Side-chain swaps in a minibinder against an Xre-like antitoxin domain

A site that mixes greasy side chains with charged groups and exposed backbone poses a double problem: a binder has to cover the hydrocarbon while leaving polar atoms with partners, either its own or water. Here the site spans helices and loops of an antitoxin Xre-like helix-turn-helix domain-containing protein from Idiomarinaceae.

Target sequence: MSYALSVNPIVFKERNNAYTLNDDQVAVSRFKRILEEWGVQPALWANILVGISIQTIEAPEQKLDQRLTPDQRERLFLVASYDDALKALFLQEQHRREWIQNKHQSLDGYSPLDILTCGSLLAMDELNDYLQRIIRS

Starting binder, a helical chain of 88 residues: HEIEYFAEKIKKAGADDLEAVFNAMKEVLELYKREKNEEDKKIYQKVLEQLLIAFLRARRRARRGHHFHGGIDEELDSLLIFEVMSVL

Predicted complex (target, then binder):
């Protein structure tokens, strides 16, 4: 194993500084739509987008009044990345719903939903690595 | 051993033969479903993962060329991919 940075700190800061409040509101709206398509109950949304209330996620245009943190933006990026990966794998919405909610041996018997709702950004990044290994090998 | 047979079959078919990889995935999936030994099931899972990766790679190559070898139905691909992903 070699130690190499996977994230350029300067690029990361520049990317995050470029986001406006409106960009964040649009990204939260996309997050809501994705979770609705996956059949994820609203009670779990704030467990995935940690630090933002369910009420704000429901209506970000009206209720999100501060820019998101870099951690929160990474969570939104990862969820969008899963959505892209699942659409590349599964034609049917029902299959994407089932895969997200079902337990998998490759995920140590947890479901993707367990991983998303546990609160760990590291766990979410590991799920993304798994999906990217499958679809982009 | 049946597992070694499928590994050899994959090598002979080549990674770019979309229909051959599809059929190999179907065959190994059926063996997985019938297998009662948990250690052998794990071996089939590893083989299925490698076959899935090979299939997706071959499909990307075919789509970049705007030609699909083997005539595999997109709907059939999606069902098999879902079944394989469900046991991984």
């Amino acid at each position: 194993m070699s130690y190499a940075l996977s994230v350029n700190p300067i690029v990361f800061k520049e990317r995050n500084n470029a986001y406006t409040l409106n960009d964040d509101q649009v990204a939260v709206s996309r997050f809501k739509r994705i979770l609705e398509e996956w059949g994820v109950q609203p009670a779990l949304w704030a467990n995935i987008l940690v630090g933002i209330s369910i009420q704000t996620i429901e209506a970000p245009e009206q209720k999100l009044d501060q820019r998101l943190t870099p951690d929160q933006r990474e969570r939104l990026f990862l969820v969008a990345s899963y959505d892209d990966a699942l659409k590349a794998l599964f034609l049917q919405e029902q299959h994407r719903r089932e895969w997200i909610q079902n337990k998998h041996q490759s995920l140590d018997g947890y479901s993707p939903l367990d991983i998303l709702t546990c609160g760990s950004l590291l766990a979410m990044d590991e799920l993304n690595d798994y999906l990217q290994r499958i679809i982009r090998s | 051993h049946e597992i070694e047979y499928f590994a050899e079959k994959i090598k002979k078919a080549g990674a770019d033969d979309l229909e051959a990889v599809f059929n190999a995935m179907k065959e190994v999936l059926e063996l997985y479903k019938r297998e009662k030994n948990e250690e052998d099931k794990k071996i089939y899972q590893k083989v299925l993962e490698q076959l899935l990766i090979a299939f997706l790679r071959a499909r990307r190559r075919a789509r970049r060329g705007h030609h699909f070898h083997g005539g595999i139905d997109e709907e059939l691909d999606s069902l098999l991919i879902f079944e394989v992903m469900s046991v991984l």

Every structure and change in binding here is computed, and none is measured. A script chooses the swaps, always in the binder, and applies them to the running best.

The first design makes Ser78→Asp and Phe82→Leu in helix 4. Ser78 hydrogen-bonds to the backbone of target Leu91, and Phe82 rests against target Phe90, His95 and Glu98. Predicted binding is stronger, and this becomes the running best. Asp78 keeps the backbone bond, adds hydrogen bonds to the target's Gln92 backbone and His95, and nestles against Phe90, Leu91 and His95. Leu82 retains the old neighbours and reaches target Trp99. Elsewhere, binder Tyr32 replaces Gln45 as the partner of target Gln105, and binder Arg59 gains contact with target Leu89 and Leu91. A carboxylate plausibly suits the loop's backbone donors, though the swaps cannot be credited separately.

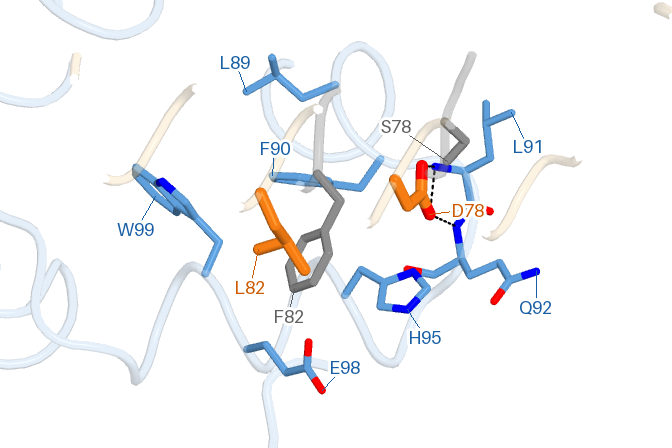
Ser78→Asp and Phe82→Leu near target Phe90, Leu91, Gln92, His95 and Trp99, with old side chains gray, new ones orange and target residues blue. These views use one predicted model apiece and draw its polar contacts as dashes; the description keeps to bonds found in a majority of the models.

Next come Glu75→Ala and Val87→Phe, also in helix 4. Glu75 grazes target Gln92 and His95, and Val87 brushes target Gln105 and Ser106. Predicted binding is about the same, so neither is kept. Phe87 leans on Gln105, while Ala75 stays marginal. Extra hydrocarbon probably earns little against this polar edge.

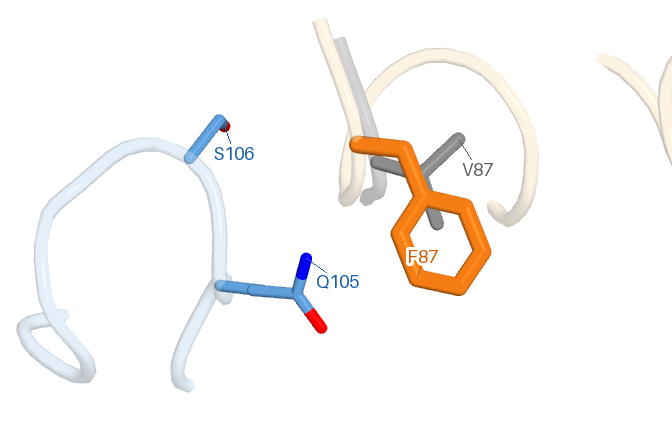
Val87→Phe beside target Gln105 and Ser106.

Leu56→Met and Arg59→Lys alter helix 3. Leu56 lies against target Leu89, Ile134 and Ile135, while Arg59 hydrogen-bonds to the target backbone at Ala88 and Leu89 and rests on Leu91. By the model, this design is less likely to bind, and it is dropped. Met56 retains only Leu89, Lys59 has no lasting contact, and binder Met85 loses target Ile134. Branched leucine may fill this patch better, and lysine may be unable to reproduce arginine's spread of donors.

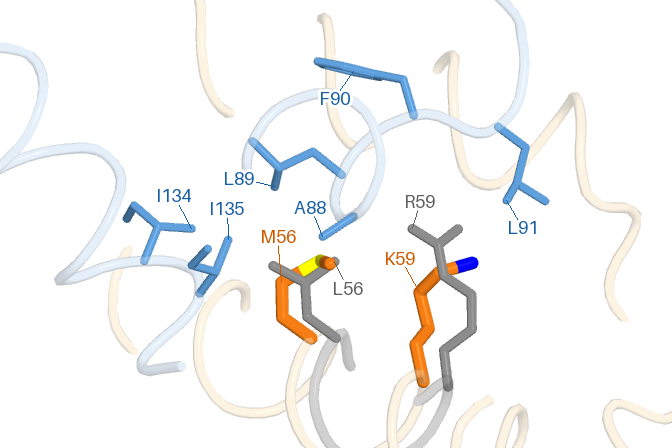
Leu56→Met and Arg59→Lys with target Ala88, Leu89, Leu91, Ile134 and Ile135.

Gln45→Arg in helix 3 comes with Ser86→His near the end of helix 4. Gln45 skims target Gln105, and Ser86 bonds to that residue backbone to backbone. Predicted binding strengthens, and both swaps enter the running best. Arg45 finds no stable partner. His86 hydrogen-bonds to target His104, lies against His104 and Gln105, and extends the backbone pairing to target Ser106. Imidazole offers both a flat face and polar nitrogens, making His86 the likelier contributor, although it is not tested alone.

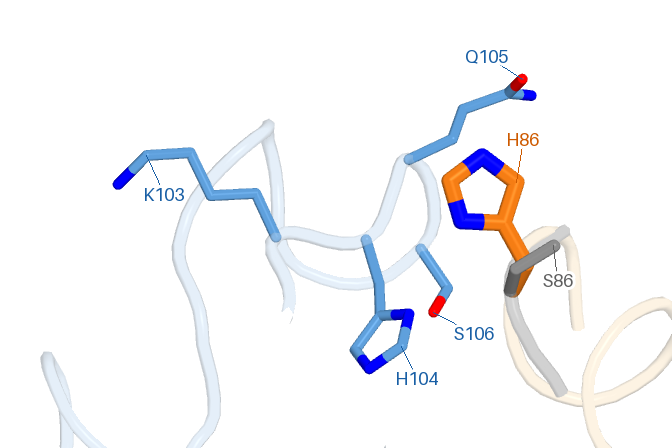
Ser86→His beside target Lys103, His104, Gln105 and Ser106.

Another design pairs Glu75→Ser with Leu82→Gln. Glu75 lightly contacts target Gln92 and His95, and Leu82 sits among target Phe90, His95, Glu98 and Trp99. The result is weaker predicted binding, and the pair is discarded. Ser75 remains peripheral. Gln82 hydrogen-bonds to Glu98 but leaves Trp99, and binder His86 loses its bond to target His104. The new polar contact may not repay those losses.

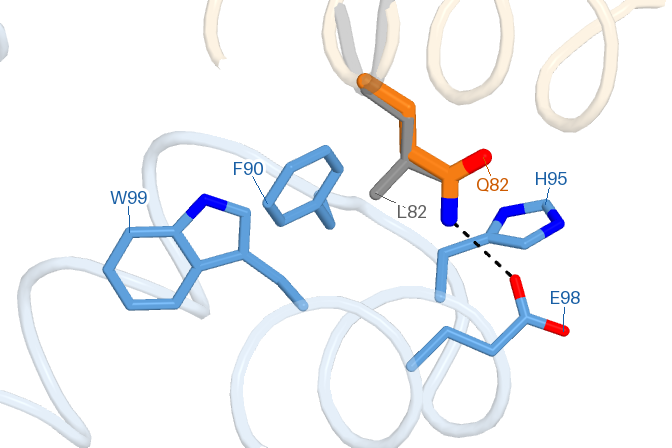
Leu82→Gln among target Phe90, His95, Glu98 and Trp99.

Asp77→Gln changes a helix 4 residue with no regular target contact, and Leu88→Val shortens the binder's terminal residue, which rests on target Ile134. The model finds this design more likely to bind, and it becomes the running best. Gln77 only grazes target Leu91, and Val88 brushes target Ser106, Tyr130 and Ile134. Binder Glu49 now settles against Ile134. These small shifts do not clearly explain the gain.

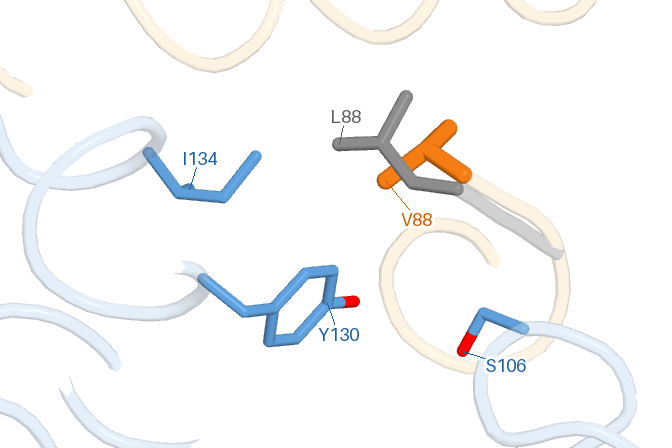
Leu88→Val near target Ser106, Tyr130 and Ile134.

Asn37→Ser affects a loop residue that does not engage the target, and Arg63→Ala trims a helix 3 residue just within reach of target Leu91. Predicted binding holds level, and the running best stands. Neither replacement makes a lasting contact, suggesting that Arg63's glancing one matters little.

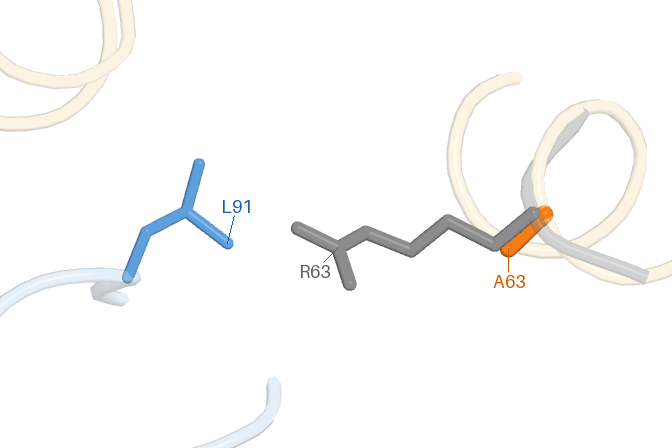
Arg63→Ala near target Leu91.

Glu19→Lys in helix 2 accompanies Glu75→Asp. Glu19 has no target partner, while Glu75, in the current running best, rests on target His95. The design is about as likely to bind, by the model, and is set aside. Lys19 remains uninvolved and Asp75 still meets His95, so the shorter acid seems sufficient.

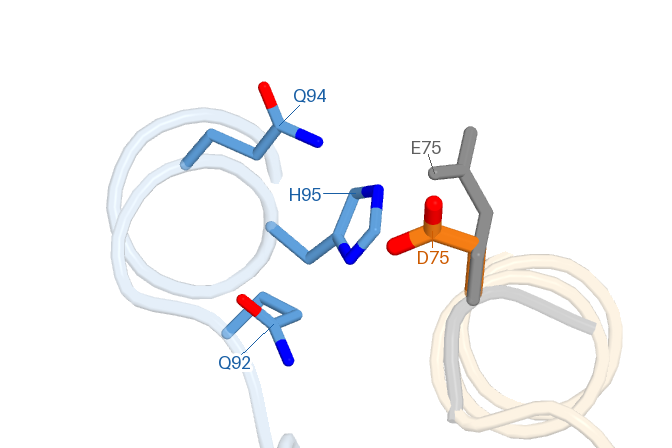
Glu75→Asp with target Gln92, Gln94 and His95.

Leu79→Glu and Leu82→Phe follow in helix 4. Leu79 skims target His95, and Leu82 contacts target Phe90, His95, Glu98 and Trp99. Predicted binding weakens, so both leucines stay. The replacements keep the same neighbours, and binder Val88 gains a backbone bond to target Ser106, but binder His86 loses its bond to target His104. The added charge or bulk may shift the helix, though the contacts leave the cause open.

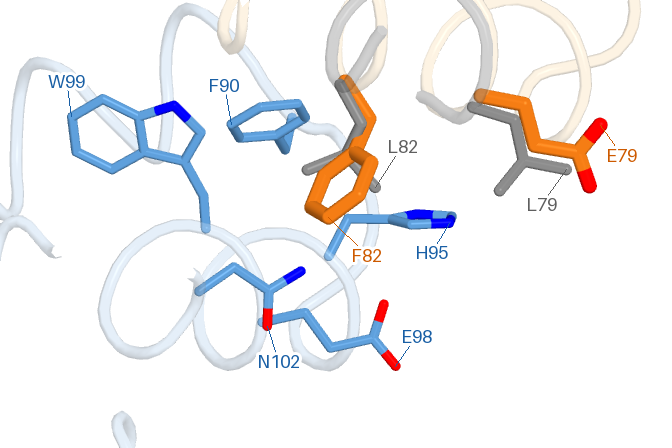
Leu82→Phe and Leu79→Glu near target Phe90, His95, Glu98 and Trp99.

Lys42→Arg in helix 3 and Gly70→Ala in a loop change residues without persistent target contacts. Little happens to predicted binding, and neither is retained. The new residues are equally detached, which probably accounts for the result.

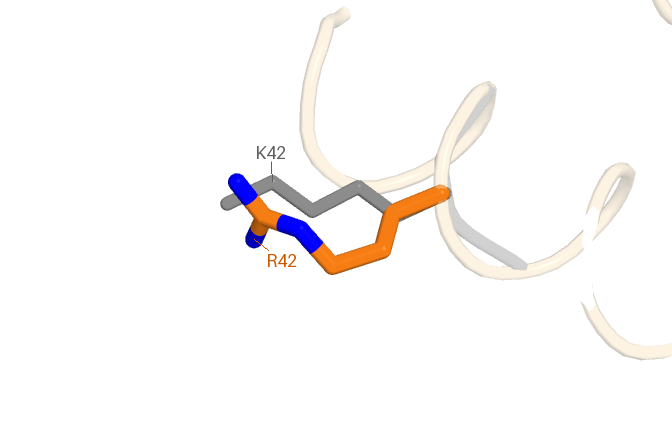
Lys42→Arg, with no target residue close enough to draw.

Leu82→Phe returns alongside Glu74→Asp in helix 4. Glu74 leans on target Leu91, and Leu82 occupies its patch around target Phe90 and Trp99. Predicted binding is essentially unchanged, leaving the running best in place. Asp74 keeps Leu91, while Phe82 trades target His95 for Asn102 and His104. The ring can evidently fit, which cautions against blaming it alone for its result with Glu79.

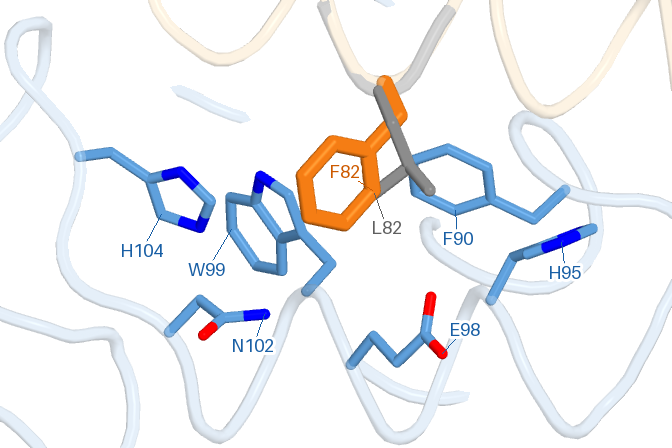
Leu82→Phe with target Phe90, His95, Trp99, Asn102 and His104.

Asn37→Ser is now paired with Ile81→Thr in helix 4. Asn37 is off the interface, whereas Ile81 lies against target Leu89 and Phe90. The model gives similar binding, and the swaps are not adopted. Ser37 stays uninvolved and Thr81 preserves those contacts, perhaps because threonine shares isoleucine's branching near the backbone.

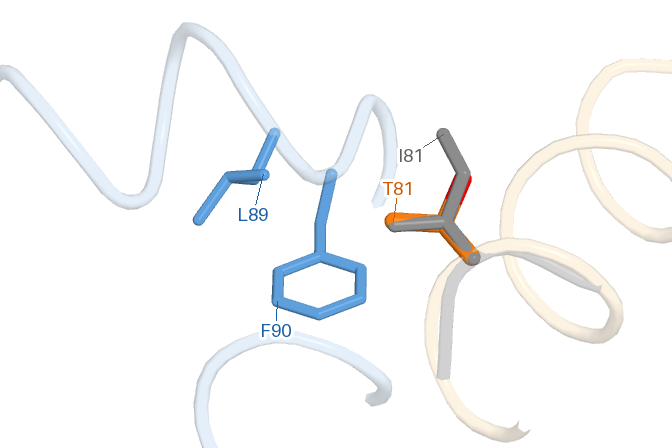
Ile81→Thr beside target Leu89 and Phe90.

Arg45→Leu and Glu75→Met exchange charges for hydrophobic side chains. Arg45 by now brushes target Gln105, and Glu75 rests on target His95. Predicted binding is far weaker, and the design is dropped. Neither new residue holds a contact. Binder Met85 also loses its backbone bond to target Tyr130, and binder His86 its bond to target His104. Losses so far from the swaps suggest a shifted pose, which cannot be assigned to either one.

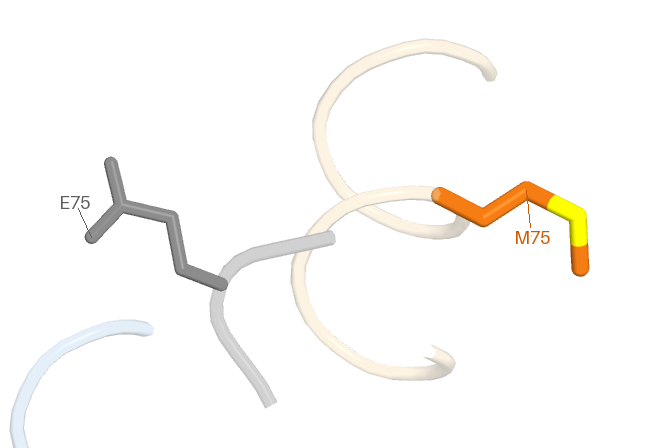
Glu75→Met, with the old binder laid onto the new pose and no target residue close enough to draw.

Arg61→Glu reverses a helix 3 charge with no target partner, while Glu75→Asp shortens the acid lying on target His95. There is no appreciable change in predicted binding, so the running best remains. Glu61 stays free, and Asp75 keeps His95 while hydrogen-bonding to target Gln92. That bond may merely replace one with water.

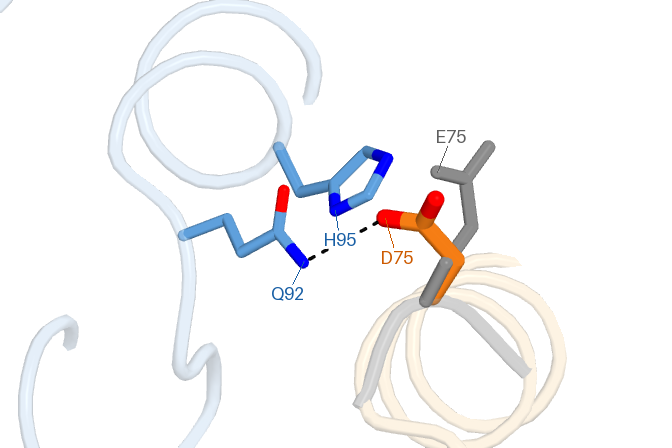
Glu75→Asp beside target Gln92 and His95.

Glu75→Asp and Ile81→Thr are then combined. Glu75 contacts target His95, and Ile81 contacts target Leu89 and Phe90. By the model, binding is about as likely as before, and neither swap is kept. All those contacts survive, consistent with both positions accepting a smaller side chain of related shape.

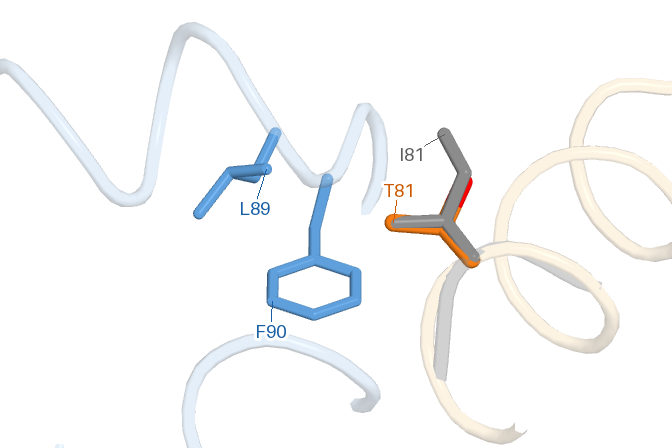
Ile81→Thr with target Leu89 and Phe90.

Glu49→Arg in helix 3 comes with Val87→Ala. Glu49 forms a salt bridge with target Arg133 and rests on Ile134, while Val87 grazes target Gln105 and Ser106. Predicted binding stays roughly level, and the running best is unchanged. Arg49 has no stable contact, and Ala87 only skims Ser106. The lost bridge may be worth little because water competes for its charges.

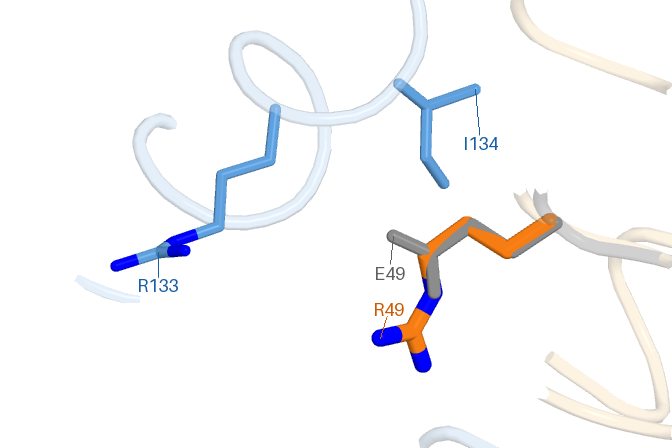
Glu49→Arg near target Arg133 and Ile134.

Gln50→Asp in helix 3 accompanies Leu82→Lys. Gln50 just reaches target Arg136, and Leu82 sits against target Phe90, His95, Glu98 and Trp99. Computed binding is comparable, and the pair is set aside. Asp50 has no partner, while Lys82 gives up the packing for a salt bridge with Glu98. Charge pairing may compensate here in a way that glutamine's neutral hydrogen bond does not.

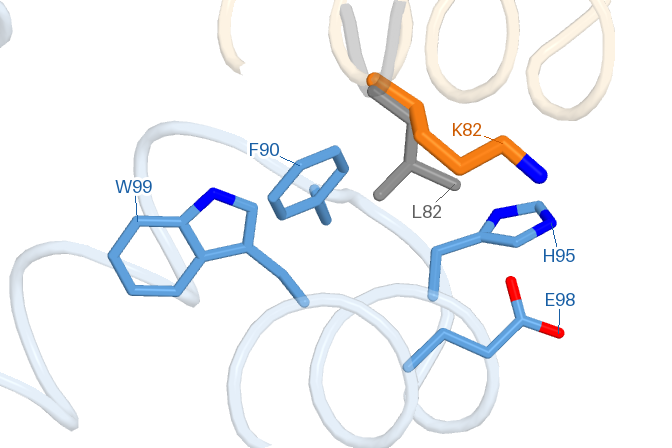
Leu82→Lys among target Phe90, His95, Glu98 and Trp99.

Arg59→Phe and Met85→Trp put aromatic rings on helices 3 and 4. Arg59 bonds to the target backbone at Ala88 and Leu89 and leans on Leu91. Met85 lies among target Leu89, Trp99, Tyr130 and Ile134. This design is far less likely to bind, by the model, and is discarded. Phe59 keeps Leu91, but its ring cannot donate those hydrogen bonds. Trp85 additionally reaches target Leu131 and hydrogen-bonds to Tyr130, yet binder Tyr32 and His86 lose their bonds to target Gln105 and His104, respectively, and binder Leu56 leaves target Ile135. The missing arginine, crowding by tryptophan, or both could be responsible.

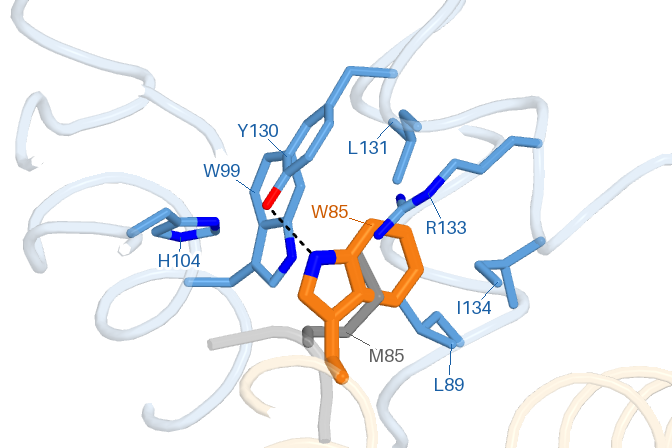
Met85→Trp among target Leu89, Trp99, Tyr130, Leu131 and Ile134.

The overall best carries Gln45→Arg, Asp77→Gln, Ser78→Asp, Phe82→Leu, Ser86→His and Leu88→Val. Its predicted binding is far stronger than the starting binder's, and its interface is modelled with confidence.

Final binder: HEIEYFAEKIKKAGADDLEAVFNAMKEVLELYKREKNEEDKKIYRKVLEQLLIAFLRARRRARRGHHFHGGIDEELQDLLILEVMHVV

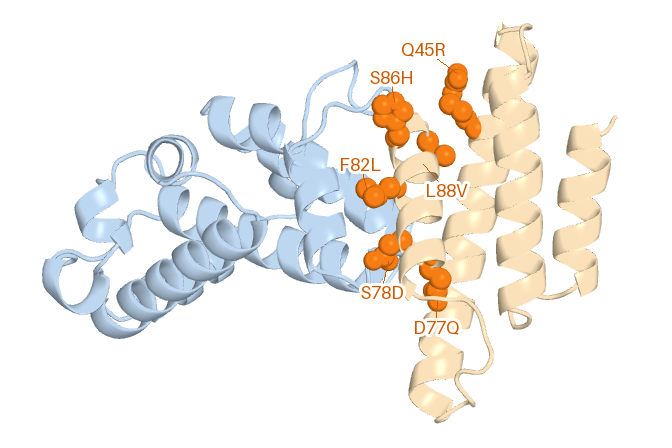
The final complex, with the target pale blue, the binder pale orange and side chains that differ from the start as orange spheres.

For this target, the predictions favor a hydrophobic centre flanked by hydrogen bonds, many involving backbone. Binder Leu52, Ile53, Leu56, Ile81, Leu82 and Met85 supply medium-sized nonpolar side chains over target Leu89, Phe90, Trp99, Tyr130 and Ile134. Around them, the favored binder has arginines at 59 and 60 for backbone carbonyls, a short acid at 78 for the loop at target Leu91 and Gln92, tyrosine at 32 for target Gln105, and histidine at 86 for target His104. Once that histidine bond is present, every design with weaker predicted binding loses it.

The predictions tolerate aspartate at binder positions 74 and 75, threonine at 81, lysine or, in one pairing, phenylalanine at 82, and loss of the Glu49 salt bridge. Because the swaps come in pairs, so do the warnings: the model disfavors Met56 with Lys59, Ser75 with Gln82, and Glu79 with Phe82, and most strongly Leu45 with Met75 and Phe59 with Trp85.